Interviewer: The binder covers a patch of beta strands and neighbouring loops on pig salivary lipocalin.

The target sequence is: MKLLLLLCLGLTLASSHKEAGQDVVTSNFDASKIAGEWYSILLASDAKENIEENGSMRVFVEHIRVLDNSSLAFKFQRKVNGECTDFYAVCDKVGDGVYTVAYYGENKFRLLEVNYSDYVILHLVNVNGDKTFQLMEFYGRKPDVEPKLKDKFVEICQQYGIIKENIIDLTKIDRCFQLRGSGGVQESSAE

The starting minibinder is: SYEELYQYIVKLIFNQDDLNEEILEEVKKRVKNMKESDGDVSEEQFKYLEKAYKILIKEFEKAQ

Backbone model:
């Protein structure tokens, strides 16, 4: 009881500060405004092996479509044995900004905050048999974002018990940009 | 295989310009064959495959 109340209080304070941000929403998400092109910027997990090189969760989002039944369709890339490969998934809506998807187990993710023209932060819990882990993802409308947003992501990860050492800045690695419809080489731009 | 068919279906949902009646009929057949294959696909896998297929049908009907 007391520990749960402390966690709720901490989350409430963090949410209040984020809700006061410019054009940032934390509830009543409009999926039609989430659709379109995105870039994976930051990735974090309490099970680091899943986000390391060749890890199943080391994915690079390209595009989100909203389907008529309120599901989301994702196009993303992942390296498979060192080779960039396209992947697709459908995520079922189960609540306001809450979705489920089958991908190396059962995943439930929640949009924590969204600036429709700038970024998305989401939290995901994976269950695969008896094993479970958390994943935190930062998507940007552009291939990179300013440092203060990266610092915010780190702070949010720590609130979920994910240590800094388990946070990867994807802007520093190959994100399979050659497979994207835009044809951009983001690694060069990020320098 | 299940993964190949699932990826193909969701790719068609994503790239609807590639979708026509001939392709939809092909997908329908492959989904039926996978359902009728004893032990090749788990109940959970088929649940996701069938859901993706129903979405594909809906997208095709909308485009008509």
């Amino acid at each position: 009881m007391k520990l749960l109340l402390l966690l709720c209080l901490g989350l409430t304070l963090a949410s209040s500060h984020k809700e006061a941000g410019q054009d940032v929403v934390t509830s009543n998400f409009d999926a039609s405004k989430i659709a379109g092109e995105w870039y994976s910027i930051l990735l974090a997990s309490d099970a680091k092996e899943n986000i390391e090189e060749n890890g199943s969760m080391r994915v690079f989002v390209e595009h989100i479509r909203v389907l008529d039944n309120s599901s989301l369709a994702f196009k993303f890339q992942r390296k498979v044995n060192g080779e960039c490969t396209d992947f697709y998934a459908v995520c079922d809506k189960v609540g306001d900004g809450v979705y489920t998807v089958a991908y190396y187990g059962e995943n439930k993710f929640r949009l924590l905050e969204v600036n429709y023209s700038d970024y998305v932060i989401l939290h995901l819990v994976n269950v695969n048999g008896d094993k479970t882990f958390q994943l935190m993802e930062f998507y940007g409308r552009k291939p990179d974002v300013e440092p203060k947003l990266k610092d915010k992501f780190v702070e949010i990860c720590q609130q979920y018990g994910i240590i800094k050492e388990n946070i990867i800045d994807l802007t520093k690695i190959d994100r399979c940009f050659q497979l994207r419809g835009s044809g951009g080489v983001q690694e060069s731009s990020a320098e | 295989s299940y993964e190949e068919l699932y990826q193909y279906i969701v790719k068609l949902i994503f790239n609807q310009d590639d979708l026509n009646e001939e392709i939809l009929e092909e997908v329908k057949k492959r989904v039926k064959n996978m359902k009728e294959s004893d032990g090749d696909v788990s109940e959970e896998q088929f649940k996701y495959l069938e859901k993706a297929y129903k979405i594909l049908i809906k997208e095709f009907e909308k485009a008509q």

How do they meet?

Designer: Binder helix 1 lies across the strands around target Tyr88 and Val90, while helix 3 reaches target Leu67 and the acidic Asp68, Asp92 and Glu106. All structures and binding changes here are computed, not measured. Each trial mutates the template, the best binder so far.

Interviewer: What happens with K11R, E44Q, Y48E and K58P?

Designer: Binder Lys11 touches target Tyr88, and binder Lys58 has no steady contact. Binder Glu44 sits near target Glu106, while binder Tyr48 hydrogen-bonds to that acid and touches target Ala102. The set is predicted to be neutral. Both the like-charge pairing and the hydrogen bond disappear, perhaps cancelling out.

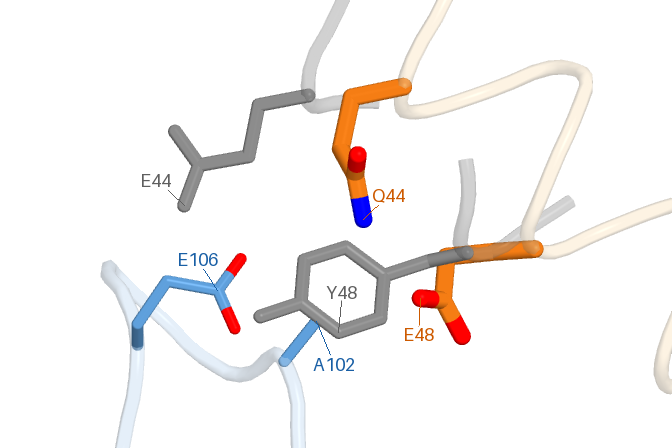
Y48E and E44Q, old side chains gray and new ones orange, beside target Ala102 and Glu106 in blue. These views use one predicted model apiece and draw its polar contacts as dashes; the text follows the consensus of the predictions, so the two can differ.

Interviewer: And Y48K alone, replacing that same tyrosine?

Designer: No change in binding is expected. The lysine leaves target Glu106 but hydrogen-bonds to the backbone of target Ala102, plausibly an even trade.

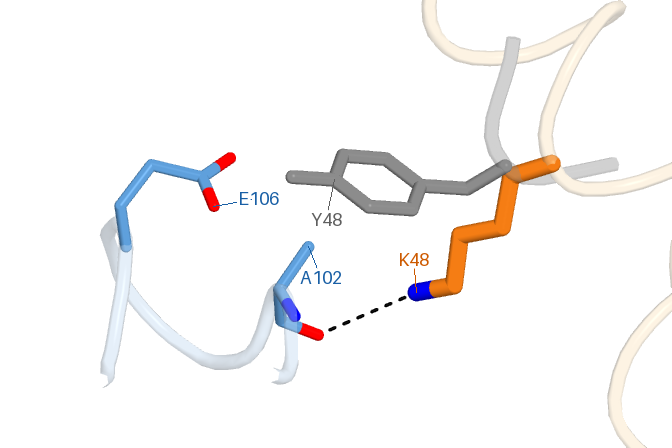
Y48K beside target Ala102 and Glu106.

Interviewer: What about K11R with Q16L?

Designer: Binder Lys11 rests on target Tyr88, and Gln16, in a binder loop, has no steady partner. The pair is predicted to improve binding and becomes the template. Arginine keeps the tyrosine contact and leucine only grazes target Arg65, so the contacts hardly explain the gain.

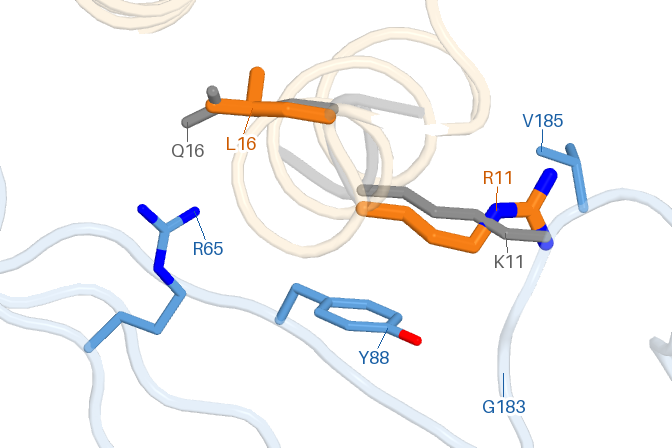
K11R and Q16L with target Arg65, Tyr88, Gly183 and Val185.

Interviewer: How does Y48R fare?

Designer: It replaces the tyrosine against target Ala102 and Glu106. It is predicted to be beneficial and is kept. Arginine still touches the alanine and forms a salt bridge with the glutamate, suggesting that its longer reach suits this acidic site better than lysine's.

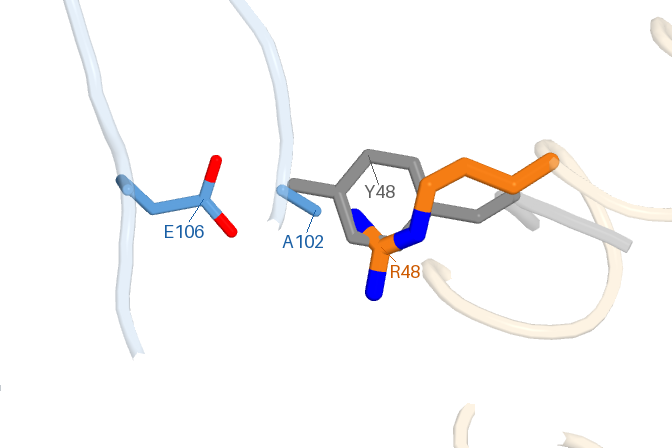
Y48R beside target Ala102 and Glu106.

Interviewer: What of Q7H, I13V, D18E and K51I?

Designer: The old glutamine, isoleucine and aspartate hydrogen-bond to target Tyr88, Arg65 and Val185 respectively, and the lysine pairs with target Asp92. The set is predicted to impair binding greatly. No reliable bound arrangement emerges, so the cause cannot be assigned to any one mutation.

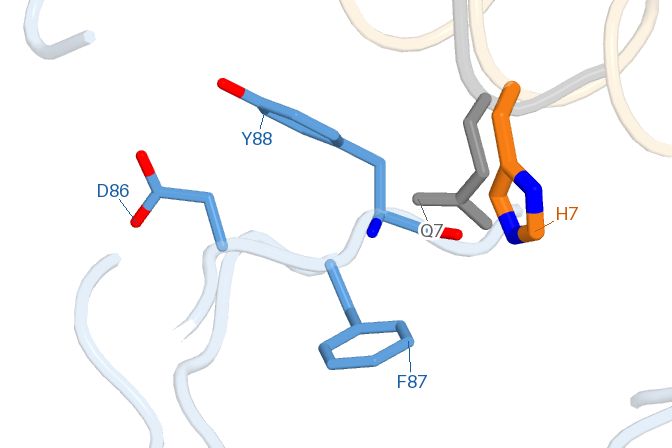
Q7H near target Asp86, Phe87 and Tyr88.

Interviewer: And I13L, N15E, D18E and F60Y?

Designer: The first three positions contact target Arg65, Gly184 and Val185 respectively, while binder Phe60 has no partner. The predicted effect is neutral. Leucine keeps the backbone hydrogen bond and adds target Leu67. Both binder loop contacts vanish, so they may be dispensable.

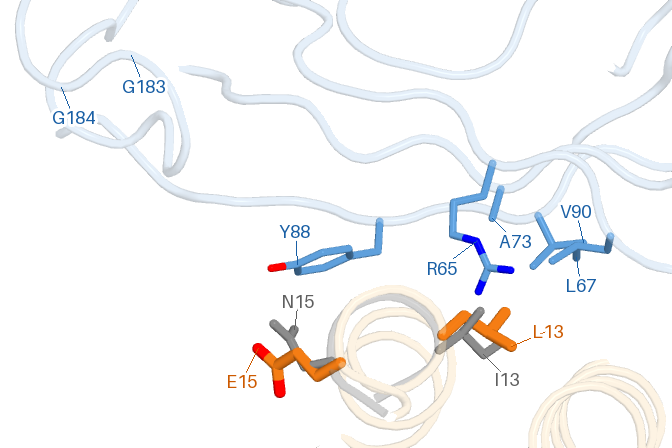
I13L and N15E with target Arg65, Leu67, Tyr88 and Gly184.

Interviewer: What do S1G, L19V, E44A and A52V do?

Designer: None of the old residues grips the target, though binder Glu44 lies near the like-charged target Glu106. This design outperforms the template in silico and replaces it. Binder Val52 now nestles against target Val90, and the charge conflict is gone. Either could contribute.

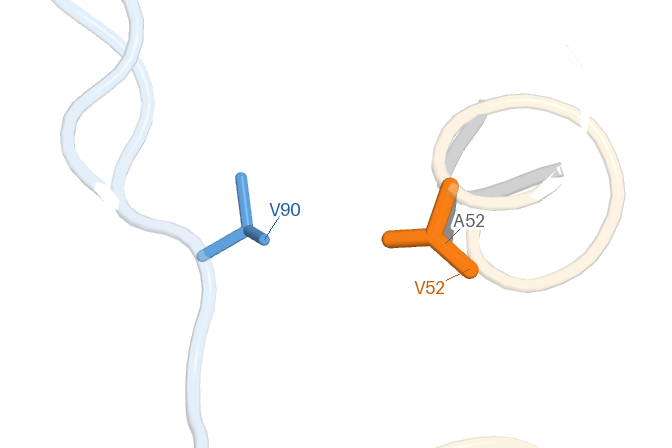
A52V beside target Val90.

Interviewer: How about I55F?

Designer: Binder Ile55, in helix 3, sits against target Leu67 and Asn69. The mutation is expected to hurt badly. Phenylalanine contacts target Arg65, Val66 and Leu67, the binder shifts, and its Tyr6 loses a hydrogen bond to the backbone of target Val90. The ring is probably too bulky for the original fit.

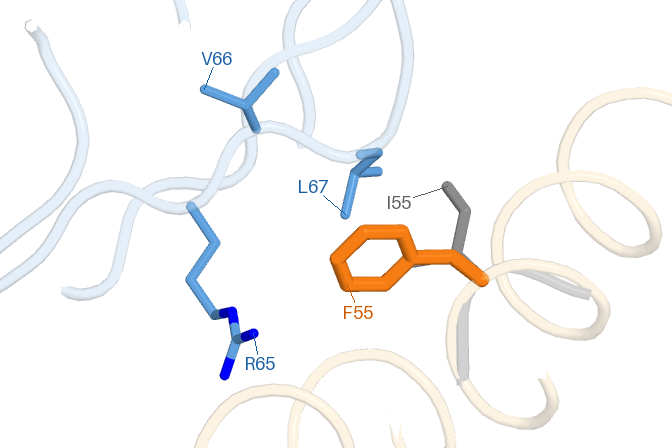
I55F with target Arg65, Val66 and Leu67, the old binder laid onto the new pose.

Interviewer: And N15E with N33D?

Designer: Binder Asn15 brushes target Gly183 and Gly184, and Asn33 in binder helix 2 has no steady contact. Predicted binding is essentially unchanged. The glutamate merely skims target Tyr88, so little seems gained or lost.

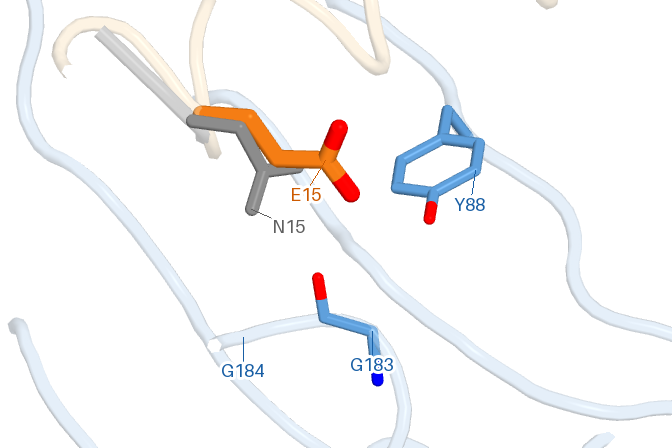
N15E near target Tyr88, Gly183 and Gly184.

Interviewer: What does I55L do at the contact with target Leu67 and Asn69?

Designer: It is predicted to be neutral. Leucine keeps both partners, presumably because it matches isoleucine in size and hydrophobicity.

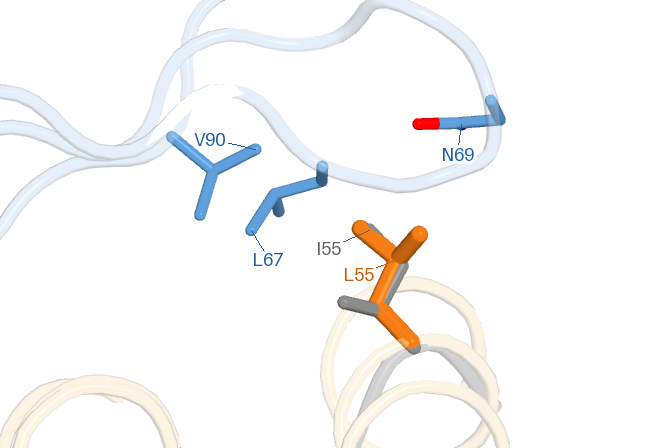
I55L with target Leu67, Asn69 and Val90.

Interviewer: What about R11L, N15H, R48M and K62R?

Designer: In order, the old residues touch target Tyr88, brush target Gly183 and Gly184, touch target Ala102, and pair with target Asp68. The set ties with the template in silico. Leucine keeps the tyrosine contact and the new arginine keeps the salt bridge. Methionine loses contact while histidine gains target Val185, possibly compensating.

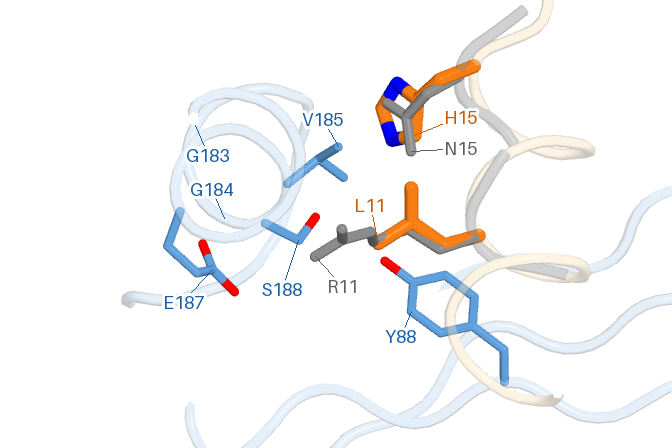
R11L and N15H with target Tyr88, Gly183, Gly184 and Val185.

Interviewer: And Y8K, I13L, M34V and E61R?

Designer: Only binder Ile13 engages the target, through a backbone hydrogen bond to its Arg65. The mutations are expected neither to help nor to hurt. That bond survives and the other positions remain out of contact, which likely explains the tolerance.

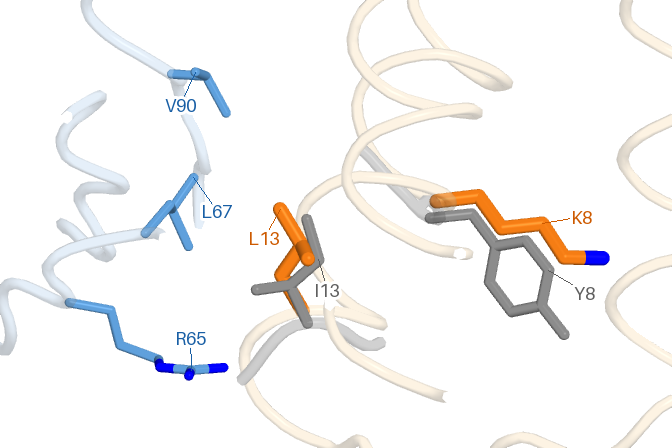
I13L and Y8K with target Arg65, Leu67 and Val90.

Interviewer: How do V10S, R11E, L16M and E59I fare?

Designer: Binder Val10 touches target Tyr88 and Val90, binder Arg11 shares that tyrosine, and binder Leu16 grazes target Arg65. Binder Glu59 forms a salt bridge with that arginine and touches target Leu67. The set is predicted to diminish binding sharply. Serine loses target Val90, and methionine and isoleucine make no steady contact, though the new glutamate stays on the tyrosine. Lost hydrophobic packing and the broken salt bridge are both plausible causes.

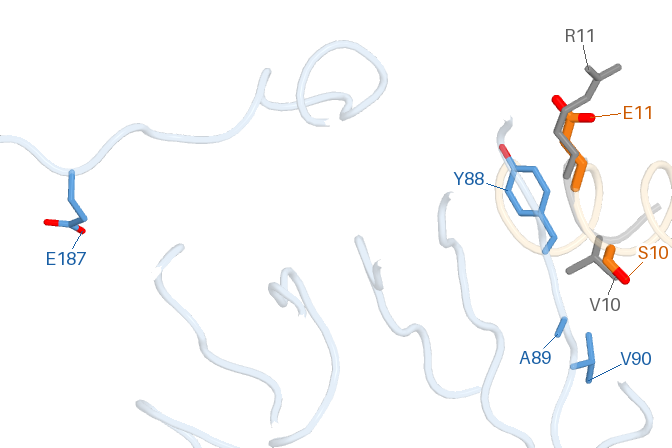
V10S and R11E with target Tyr88, Ala89, Val90 and Glu187.

Interviewer: What about R11K, reverting the arginine on target Tyr88?

Designer: The reversion is predicted to be neutral. Lysine lies against the same ring. This hints that Q16L mattered more in the earlier pair, although the template has changed since.

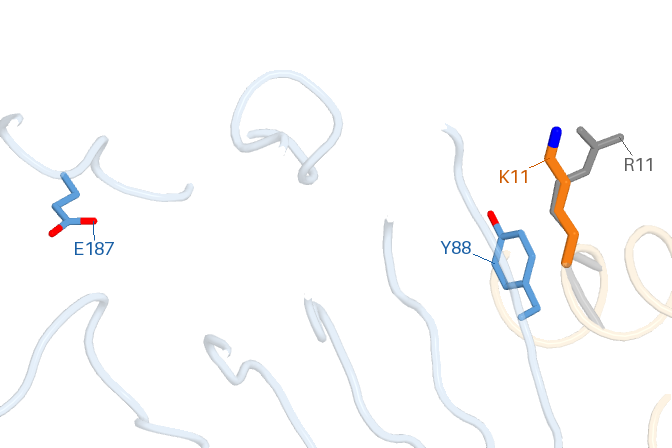
R11K beside target Tyr88 and Glu187.

Interviewer: And Q7E with R48M?

Designer: Binder Gln7 lies against target Phe87 and Tyr88, hydrogen-bonding to the latter's backbone, and binder Arg48 touches target Ala102. The pair is predicted to be strongly deleterious. Glutamate retains only the phenylalanine contact, and methionine has none. Since R48M also appears in a neutral set, suspicion falls on Q7E: unlike glutamine, charged glutamate cannot donate a hydrogen bond to a backbone carbonyl.

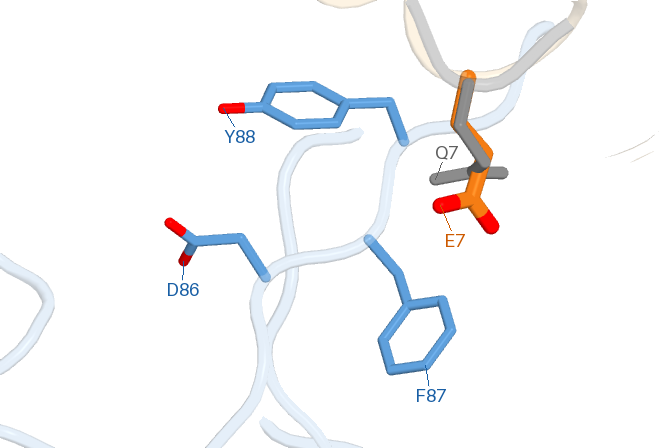
Q7E near target Asp86, Phe87 and Tyr88.

Interviewer: What happens with N15H, L16G, I55V and K58R?

Designer: The two binder loop residues skim target Gly183, Gly184 and Arg65. The isoleucine sits on target Leu67 and Asn69, and the lysine on target Asp68. This design underperforms in silico. Histidine gains a hydrogen bond to target Tyr88 and arginine a salt bridge to target Asp68, but valine scarcely reaches its partners and glycine has none. Looser packing or a floppier loop may outweigh the gains.

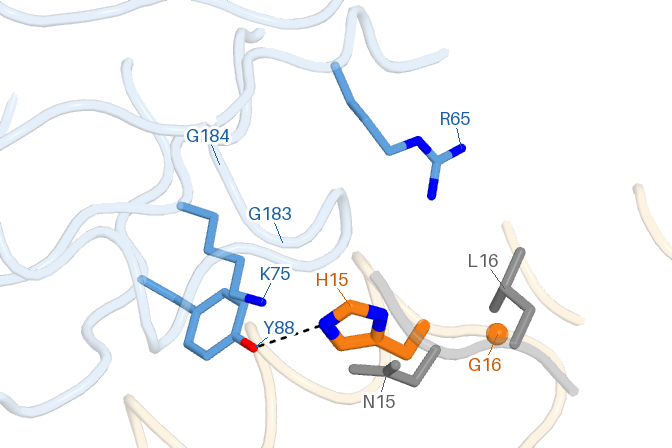
N15H and L16G with target Arg65, Tyr88, Gly183 and Gly184.

Interviewer: Which design is best overall?

Designer: The template carrying S1G, K11R, Q16L, L19V, E44A, Y48R and A52V, which far outperforms the start in silico and has a confidently predicted interface.

Its sequence is: GYEELYQYIVRLIFNLDDVNEEILEEVKKRVKNMKESDGDVSEAQFKRLEKVYKILIKEFEKAQ

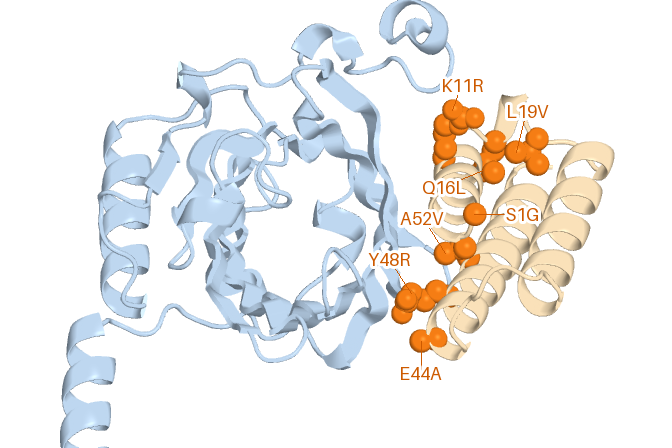
The final complex, target pale blue and binder pale orange, with side chains that differ from the start as orange spheres.

Interviewer: What does this target want from a binder?

Designer: On binder helix 1, the predictions favor Tyr6 and Gln7 hydrogen-bonding to the target backbone, with hydrophobic Val10 and aromatic Phe14 covering the strands around target Tyr88. Binder Tyr6 and Phe14 are never mutated, so their case rests on contacts alone.

On helix 3, they favor valine at 52 against target Val90 and isoleucine or leucine at 55 against target Leu67. Complementary charges surround these, with binder Lys51, Glu59 and Lys62 facing target Asp92, Arg65 and Asp68. Arginine is favored at binder position 48, although its salt bridge is absent from the final model, and an uncharged residue at 44 may help. Binder positions 11 and 15 appear tolerant.

The predictions argue against a bulky ring at binder position 55. Less certainly, because these mutations come in groups, they also discourage replacing binder Gln7, making position 10 polar, removing the acid at 59, shrinking 55 or putting glycine at 16.